The target is a transglycosylase SLT domain-containing protein from a Verrucomicrobiota bacterium. The site considered here takes in a helix, the loop that follows it and a stretch near the C-terminus. The binder is a nanobody of 124 residues.

Target sequence: MVGLALDYLLRTDYNIENCSGKNNVHVDTKKPAGMSLRSDAPISRQDAIQAISWLKKNFAKQIAVAVEGTHYSADHICGIACQETAYFWLRLIDKISVEDVCARCVLDASGDAPNTTRKTFPCDTKAFRKEYGDERTDALIEEANKTRLLRGYSRKNWVYKGYGLFQYDLQFIRVDPDFFFEKQWYRFDACLERVMRELRGTWARHGKIFEAIRAYNGAGNRAAVYAQNVMAYSGFSGEVSETMLA

Starting nanobody: EVQLLESGGGEVQPGGSLRLSCAASGFKLEYSRMSWYRQAPGKQREWVSTITVRGITKYAESVKGRFTISRDNAKNTLYLQMSSLRAEDTAVYYCAKASYTPLPYNDESGYKYWGQGTLVTVKP

Predicted starting complex, target first:
Amino acid sequence: MVGLALDYLLRTDYNIENCSGKNNVHVDTKKPAGMSLRSDAPISRQDAIQAISWLKKNFAKQIAVAVEGTHYSADHICGIACQETAYFWLRLIDKISVEDVCARCVLDASGDAPNTTRKTFPCDTKAFRKEYGDERTDALIEEANKTRLLRGYSRKNWVYKGYGLFQYDLQFIRVDPDFFFEKQWYRFDACLERVMRELRGTWARHGKIFEAIRAYNGAGNRAAVYAQNVMAYSGFSGEVSETMLA
Amino acid sequence: EVQLLESGGGEVQPGGSLRLSCAASGFKLEYSRMSWYRQAPGKQREWVSTITVRGITKYAESVKGRFTISRDNAKNTLYLQMSSLRAEDTAVYYCAKASYTPLPYNDESGYKYWGQGTLVTVKP
């Protein structure tokens, strides 16, 4: 039976526009502090506040170091995590360790799940196996199945395409192979380094927060929705006091 | 809500010492770039010192070697230890918290939150 979590995987921008899906599309909205969260967003405001509390409790110092001297706030980073992965891990944070949450953020069945496509390498598991061989492919299939079993799904022979709390995309495997093959997404600092590197690039191209976050995700209407939701979650994150997390 | 409350100002003789404190609430001080500024009567507010999130300290040339910025993360308090004070150090001293920004650490427009200030008077 298809659950809500699988439905979210099938709705990701990676499934519609290209195999990875991260492109530029501009939508200029002028709402003051925080944007309205869309009704089809991955998690509600109430759930986002809980997710953000957990993120700040465990990672606020690392995030603060990473965003210092950039145009991004810690709240933007928390907002991205809410949009990308909190729908998956929020219900697990009292059941598994912080490290296990990071490790199990192996998501995105695009290219392999029915009615999905990818246009960027690897478009599916078959393409990945052809280039990287059985041992490396089977290792990543096992990581995806650890996530599938936690979600109550049967095993599949699929390489998932998003890794870690910020869903670093497998399209980067040719230039960043150790991140995937050495399971670096188990570590929050490795994930944070990659999202910050991508966000610095999109800022350099666009010079506006909304557009930089949109471009980080992709192009088209789904990238605009992504950015709208991230901005809304970022507003909620500003409401969560770091001093209240002791 | 972010609040900053300076204290420790007063009168001192030239060559004397004072320690200023800035009690922070509504955020963890160690997660923000923090600065001291000062404003003498009739003058523009000027940058004095910064401590970064990583703990790196920076100083205006006029105070190097005489002033030390520090923080106590357990007390959520920023300090400015001032020694070898001179008449030209007479000013109201302000604690400031940066918002997120790529601006230089000594650019006043990068600081969103300010305390009310504490007066330091160095008597002749």

Every structure and every effect on binding described here comes from a computer prediction, and none is measured. Residues are numbered sequentially along each chain, not by an antibody scheme. Each step makes one swap in the parent sequence, meaning the best nanobody so far.

## Step 1: Tyr31 to Asp

Problem: What happens when Tyr31, in CDR1, gives way to the small, acidic Asp?

Solution: The swap is expected to hurt, and Tyr31 stays. Neither version is placed on the target with confidence, so contacts cannot explain the difference.

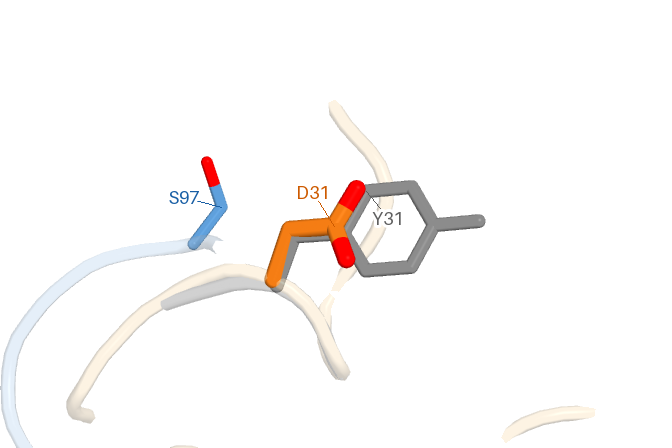
Tyr31 to Asp, with the old binder laid onto the new pose, showing the old side chain in gray, the new one in orange and target Ser97 in blue. Dashes in these pictures mark polar contacts in a single prediction; the description keeps to bonds found in a majority of the models.

## Step 2: Leu103 to Pro

Problem: Proline restricts the backbone. How does Leu103 to Pro fare in CDR3?

Solution: The predicted effect is negative, so the parent sequence stands. With no reliable pose before or after, the cause remains open.

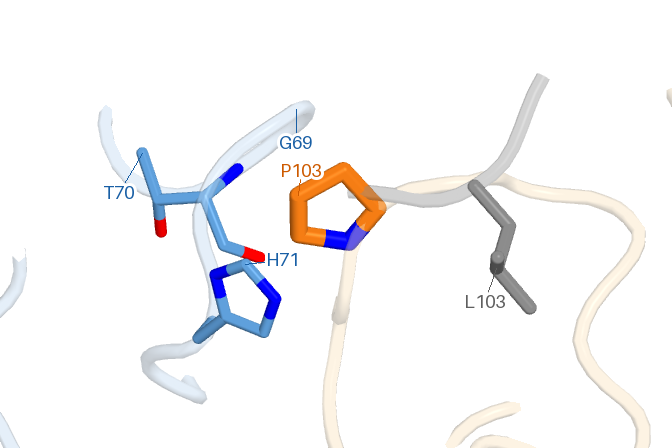
Leu103 to Pro, with target Gly69, Thr70 and His71.

## Step 3: Thr101 to Ile

Problem: Thr101 to Ile keeps a branched side chain in CDR3 but removes its hydroxyl. Does that help or hurt?

Solution: It is expected to hurt, and Thr101 is kept. The hydroxyl may matter, but both placements are too uncertain to show how.

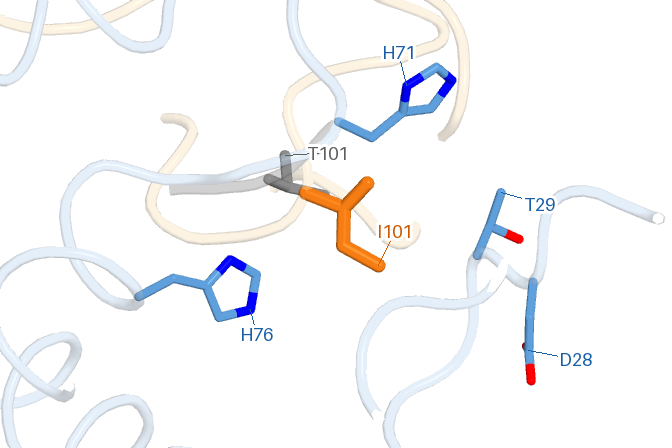
Thr101 to Ile, with the old binder laid onto the new pose beside target Asp28, Thr29, His71 and His76.

## Step 4: Arg33 to Gln

Problem: What follows from Arg33 to Gln, which puts a neutral amide in place of a positive charge in CDR1?

Solution: A negative effect is predicted, and the swap is dropped. Neither design docks convincingly, so no particular contact can be blamed.

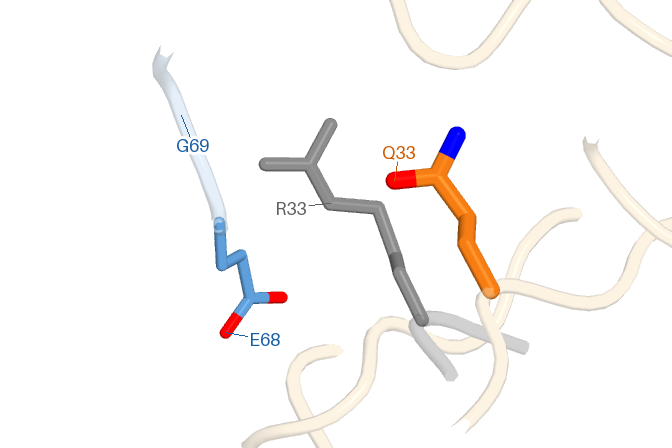
Arg33 to Gln, with target Glu68 and Gly69.

## Step 5: Arg33 to Tyr

Problem: How does an aromatic ring do at the same position, with Arg33 to Tyr?

Solution: This too is expected to hurt, leaving Arg33 in place. The poses are again uncertain, though the two neutral replacements together hint that the charge is useful.

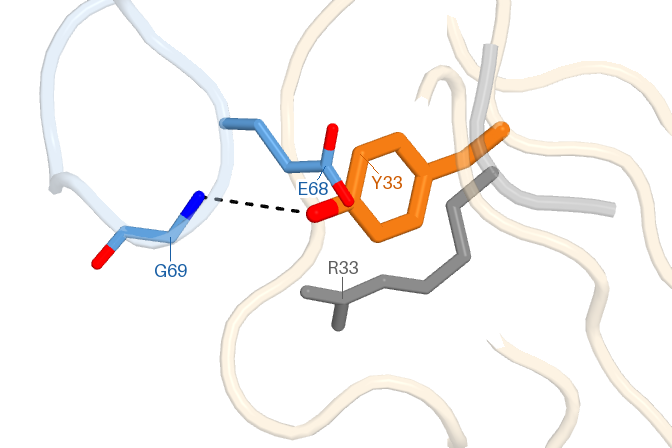
Arg33 to Tyr, with target Glu68 and Gly69.

## Step 6: Tyr100 to Asn

Problem: Tyr100 to Asn trades a bulky CDR3 ring for a short amide. What is the effect?

Solution: The predicted effect is strongly positive, and this variant becomes the parent sequence. The nanobody now takes up a credible position, with Asn100 resting against target His71, Tyr72 and Ser73. A smaller polar side chain may fit this stretch where the ring does not, or may let CDR3 adopt a more suitable shape.

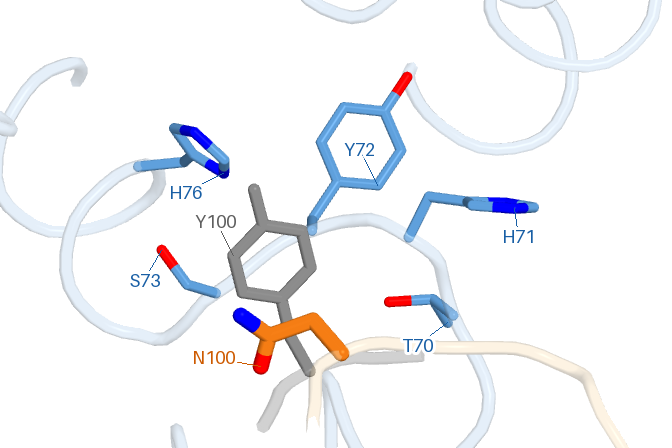
Tyr100 to Asn, with target Thr70, His71, Tyr72, Ser73 and His76.

## Step 7: Arg54 to Thr

Problem: In CDR2, what comes of shortening Arg54 to Thr?

Solution: The swap is expected to hurt badly and is set aside. Arg54 lies against Val65 on the target helix, whereas the Thr variant has no dependable placement. The long hydrocarbon stem of arginine plausibly reaches a nonpolar surface that threonine cannot.

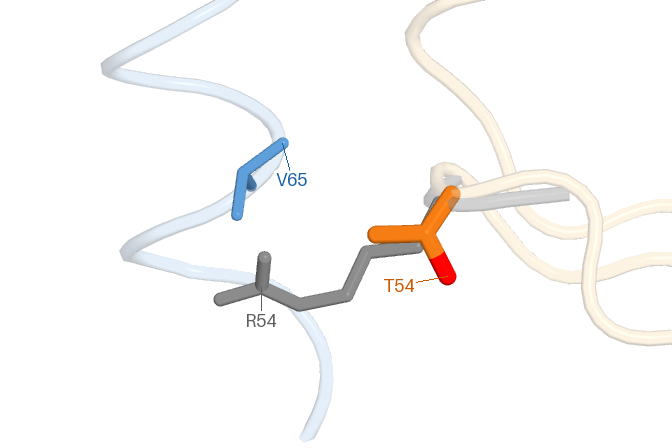
Arg54 to Thr, with the variant laid onto the parent's pose beside target Val65.

## Step 8: Arg33 to Asn

Problem: With Asn100 in the parent sequence, how does Arg33 to Asn fare?

Solution: Its predicted effect is strongly negative, so Arg33 remains. The arginine presses against target Glu68 and forms a salt bridge with it, and with Asn the whole pose becomes uncertain. Gln, Tyr and Asn all lack the positive charge, which suggests that pairing with Glu68 is this position's main contribution.

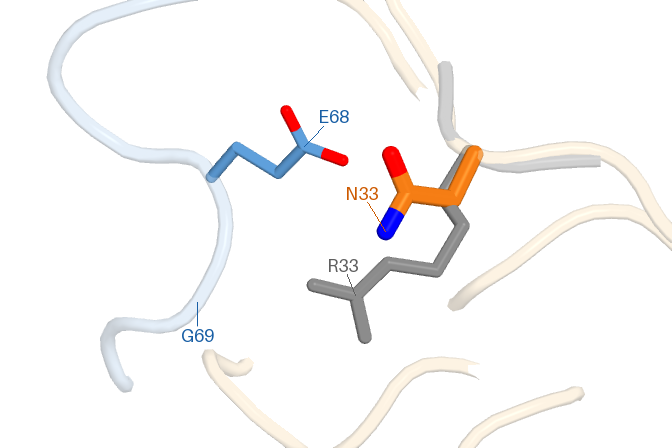
Arg33 to Asn, with the variant laid onto the parent's pose beside target Glu68 and Gly69.

## Step 9: Phe27 to Asn

Problem: Phe27 to Asn makes a hydrophobic CDR1 position polar. Which way does the prediction move?

Solution: The swap is expected to hurt greatly and is not kept. Phe27 only grazes target Thr243, yet without it the nanobody has no well-defined placement. So slight a contact hardly explains the loss. A phenylalanine here often supports CDR1 from within the nanobody, and it may do so in this design.

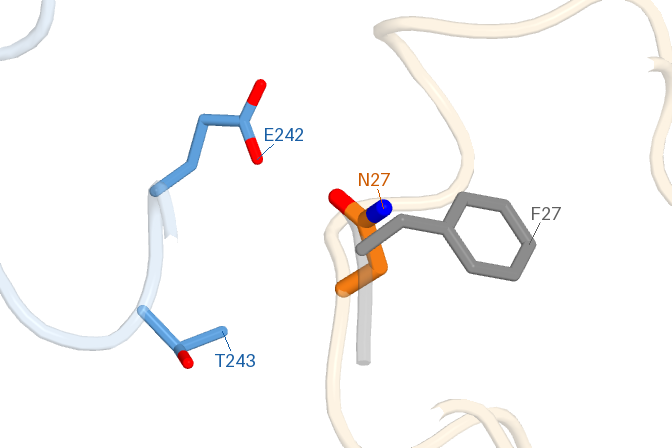
Phe27 to Asn, with target Glu242 and Thr243.

## Step 10: Lys28 to Thr

Problem: Next door in CDR1, what does Lys28 to Thr do?

Solution: It is expected to help, and Thr28 joins the parent sequence. Lys28 touches target Glu242 and Thr243 without forming a salt bridge. Thr28 gives up Thr243 but stays against Glu242 and adds a hydrogen bond to it, while binder Glu30 gains a contact with target Lys61. A short hydrogen-bonding side chain may seat the loop better than a long, flexible one.

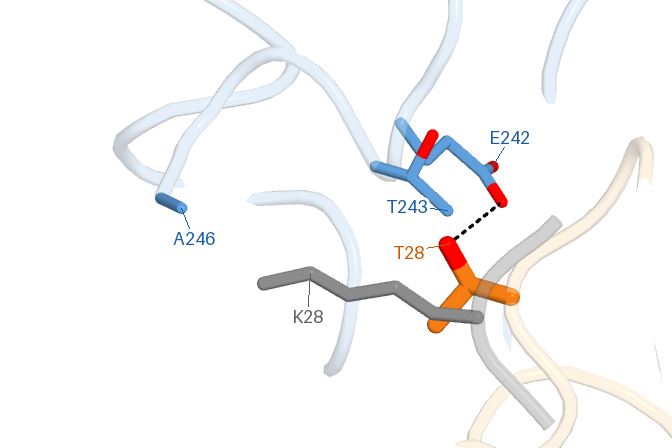
Lys28 to Thr, with target Glu242, Thr243 and Ala246.

## Step 11: Phe27 to Thr

Problem: With Thr28 now beside it, what is the effect of Phe27 to Thr?

Solution: The predicted effect is strongly negative, and Phe27 stays. Neither residue holds a steady contact with the target, and the losses appear elsewhere. Binder Arg33 loses its packing and salt bridge with target Glu68, and binder Asn100 parts from target His71. Both swaps at position 27 fit the idea that the ring holds the binding loops in shape.

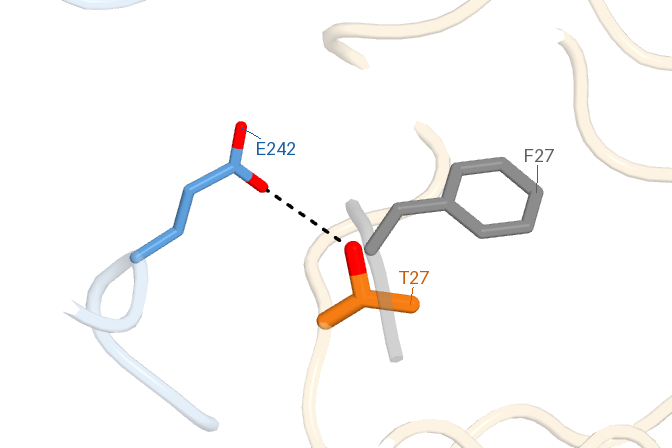
Phe27 to Thr, with target Glu242.

## Step 12: Pro102 to Ala

Problem: Pro102 to Ala removes a backbone constraint from CDR3. How does the design respond?

Solution: A positive effect is predicted, and Ala102 is carried forward. Both Pro and Ala sit against target His71. However, binder Thr101 now meets target Glu68 and hydrogen-bonds to the backbone of target Gly69, including through its own backbone. In exchange, binder Arg33 stops packing against Glu68, though their salt bridge survives, and binder Asn100 leaves target His71 and Tyr72. The freer backbone may let CDR3 line up with the target loop.

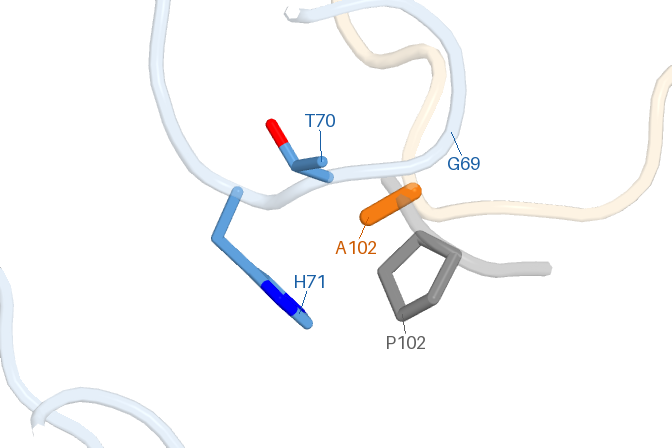
Pro102 to Ala, with target Gly69, Thr70 and His71.

## Step 13: Leu103 to Pro

Problem: What does Leu103 to Pro do in a CDR3 that now carries Asn100 and Ala102?

Solution: The predicted effect is roughly neutral, and the parent sequence keeps Leu103. Neither residue consistently touches the target. Binder Tyr31 loses contact with target Ala64, at little apparent cost. The contrast with step 2 suggests that this swap's effect depends on the surrounding sequence.

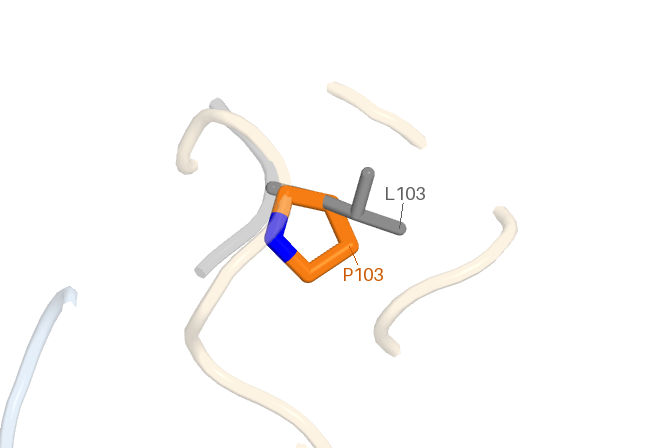
Leu103 to Pro, with no target residue close enough to be drawn.

## Step 14: Gly110 to Ile

Problem: Further along CDR3, Gly110 to Ile adds a branched hydrophobic side chain. What is the result?

Solution: The swap is expected to hurt, so Gly110 is retained. Neither residue makes lasting contact with the target, and a new hydrogen bond from binder Thr28 to the backbone of target Glu242 does not explain the decline. The loop may need the small size or flexibility of glycine.

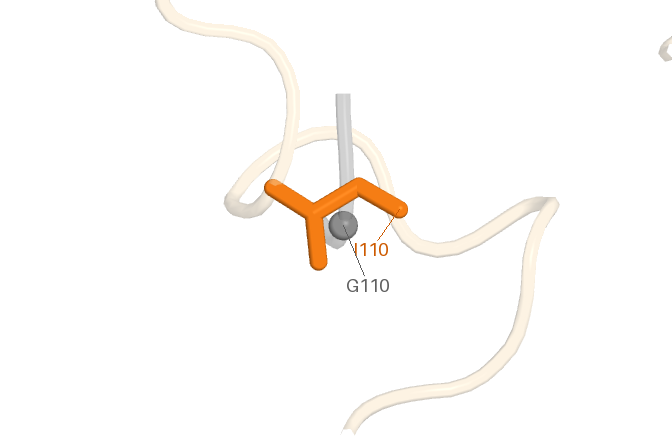
Gly110 to Ile, with no target residue near enough to appear.

## Step 15: Glu30 to Arg

Problem: What happens when Glu30 to Arg reverses a charge in CDR1?

Solution: A large negative effect is predicted, and Glu30 stays. It lies against target Lys61 and forms a salt bridge with it, while the Arg variant cannot be placed with confidence. Replacing attraction with repulsion is the likely cause.

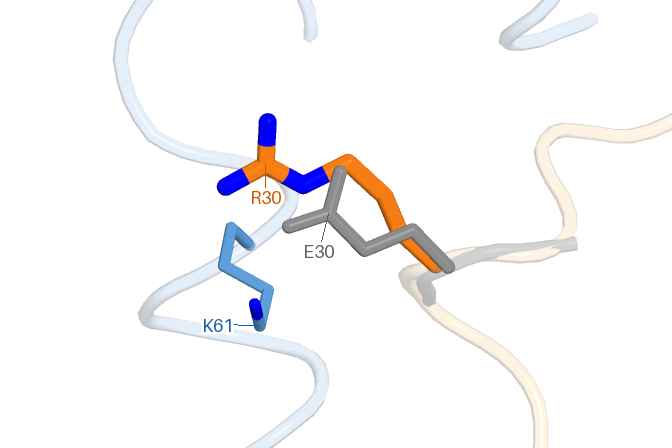
Glu30 to Arg, with the variant laid onto the parent's pose beside target Lys61.

## What this target wants

The best design of the series combines Tyr100 to Asn, Lys28 to Thr and Pro102 to Ala. Its predicted binding is far better than that of the start, and its interface is modelled with moderate confidence.

Final nanobody: EVQLLESGGGEVQPGGSLRLSCAASGFTLEYSRMSWYRQAPGKQREWVSTITVRGITKYAESVKGRFTISRDNAKNTLYLQMSSLRAEDTAVYYCAKASNTALPYNDESGYKYWGQGTLVTVKP

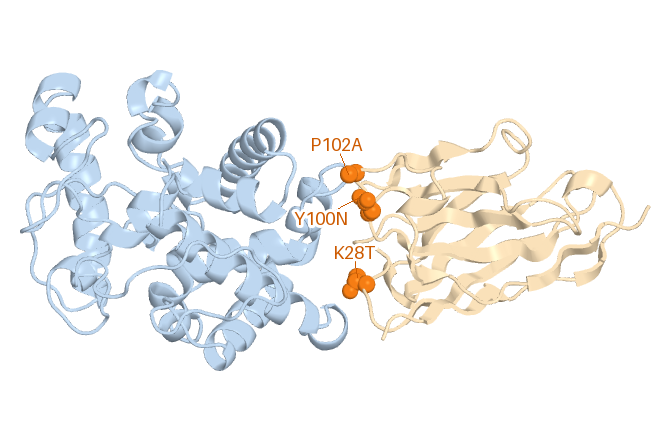
The final complex, with the target in pale blue, the binder in pale orange and the side chains that differ from the start as orange spheres.

The predictions favor complementary charges: an acidic side chain at binder position 30 for target Lys61, and a basic one at 33 for target Glu68. Along the target helix they favor side chains with nonpolar surface. Binder Tyr31 covers target Ala60, Lys61 and Ala64, binder Val53 meets target Lys61, Ala64, Val65 and Glu68, and binder Arg54 reaches target Val65. The binder's framework Arg71 sits near the like-charged target Lys61, but no swap tests it.

In CDR3, the preferred residues are small: Asn at 100, Thr at 101 to hydrogen-bond with target Gly69, and Ala at 102 against target His71. Thr is also preferred to Lys at 28 in CDR1, although neither Thr28 nor Asn100 is among the final design's main contacts.

The predictions argue against reversing the charge at binder position 30, neutralizing 33, shortening 54 or putting Tyr at 100. They also favor keeping Phe27 and Gly110, which make no steady contact with the target but may shape the loops that do.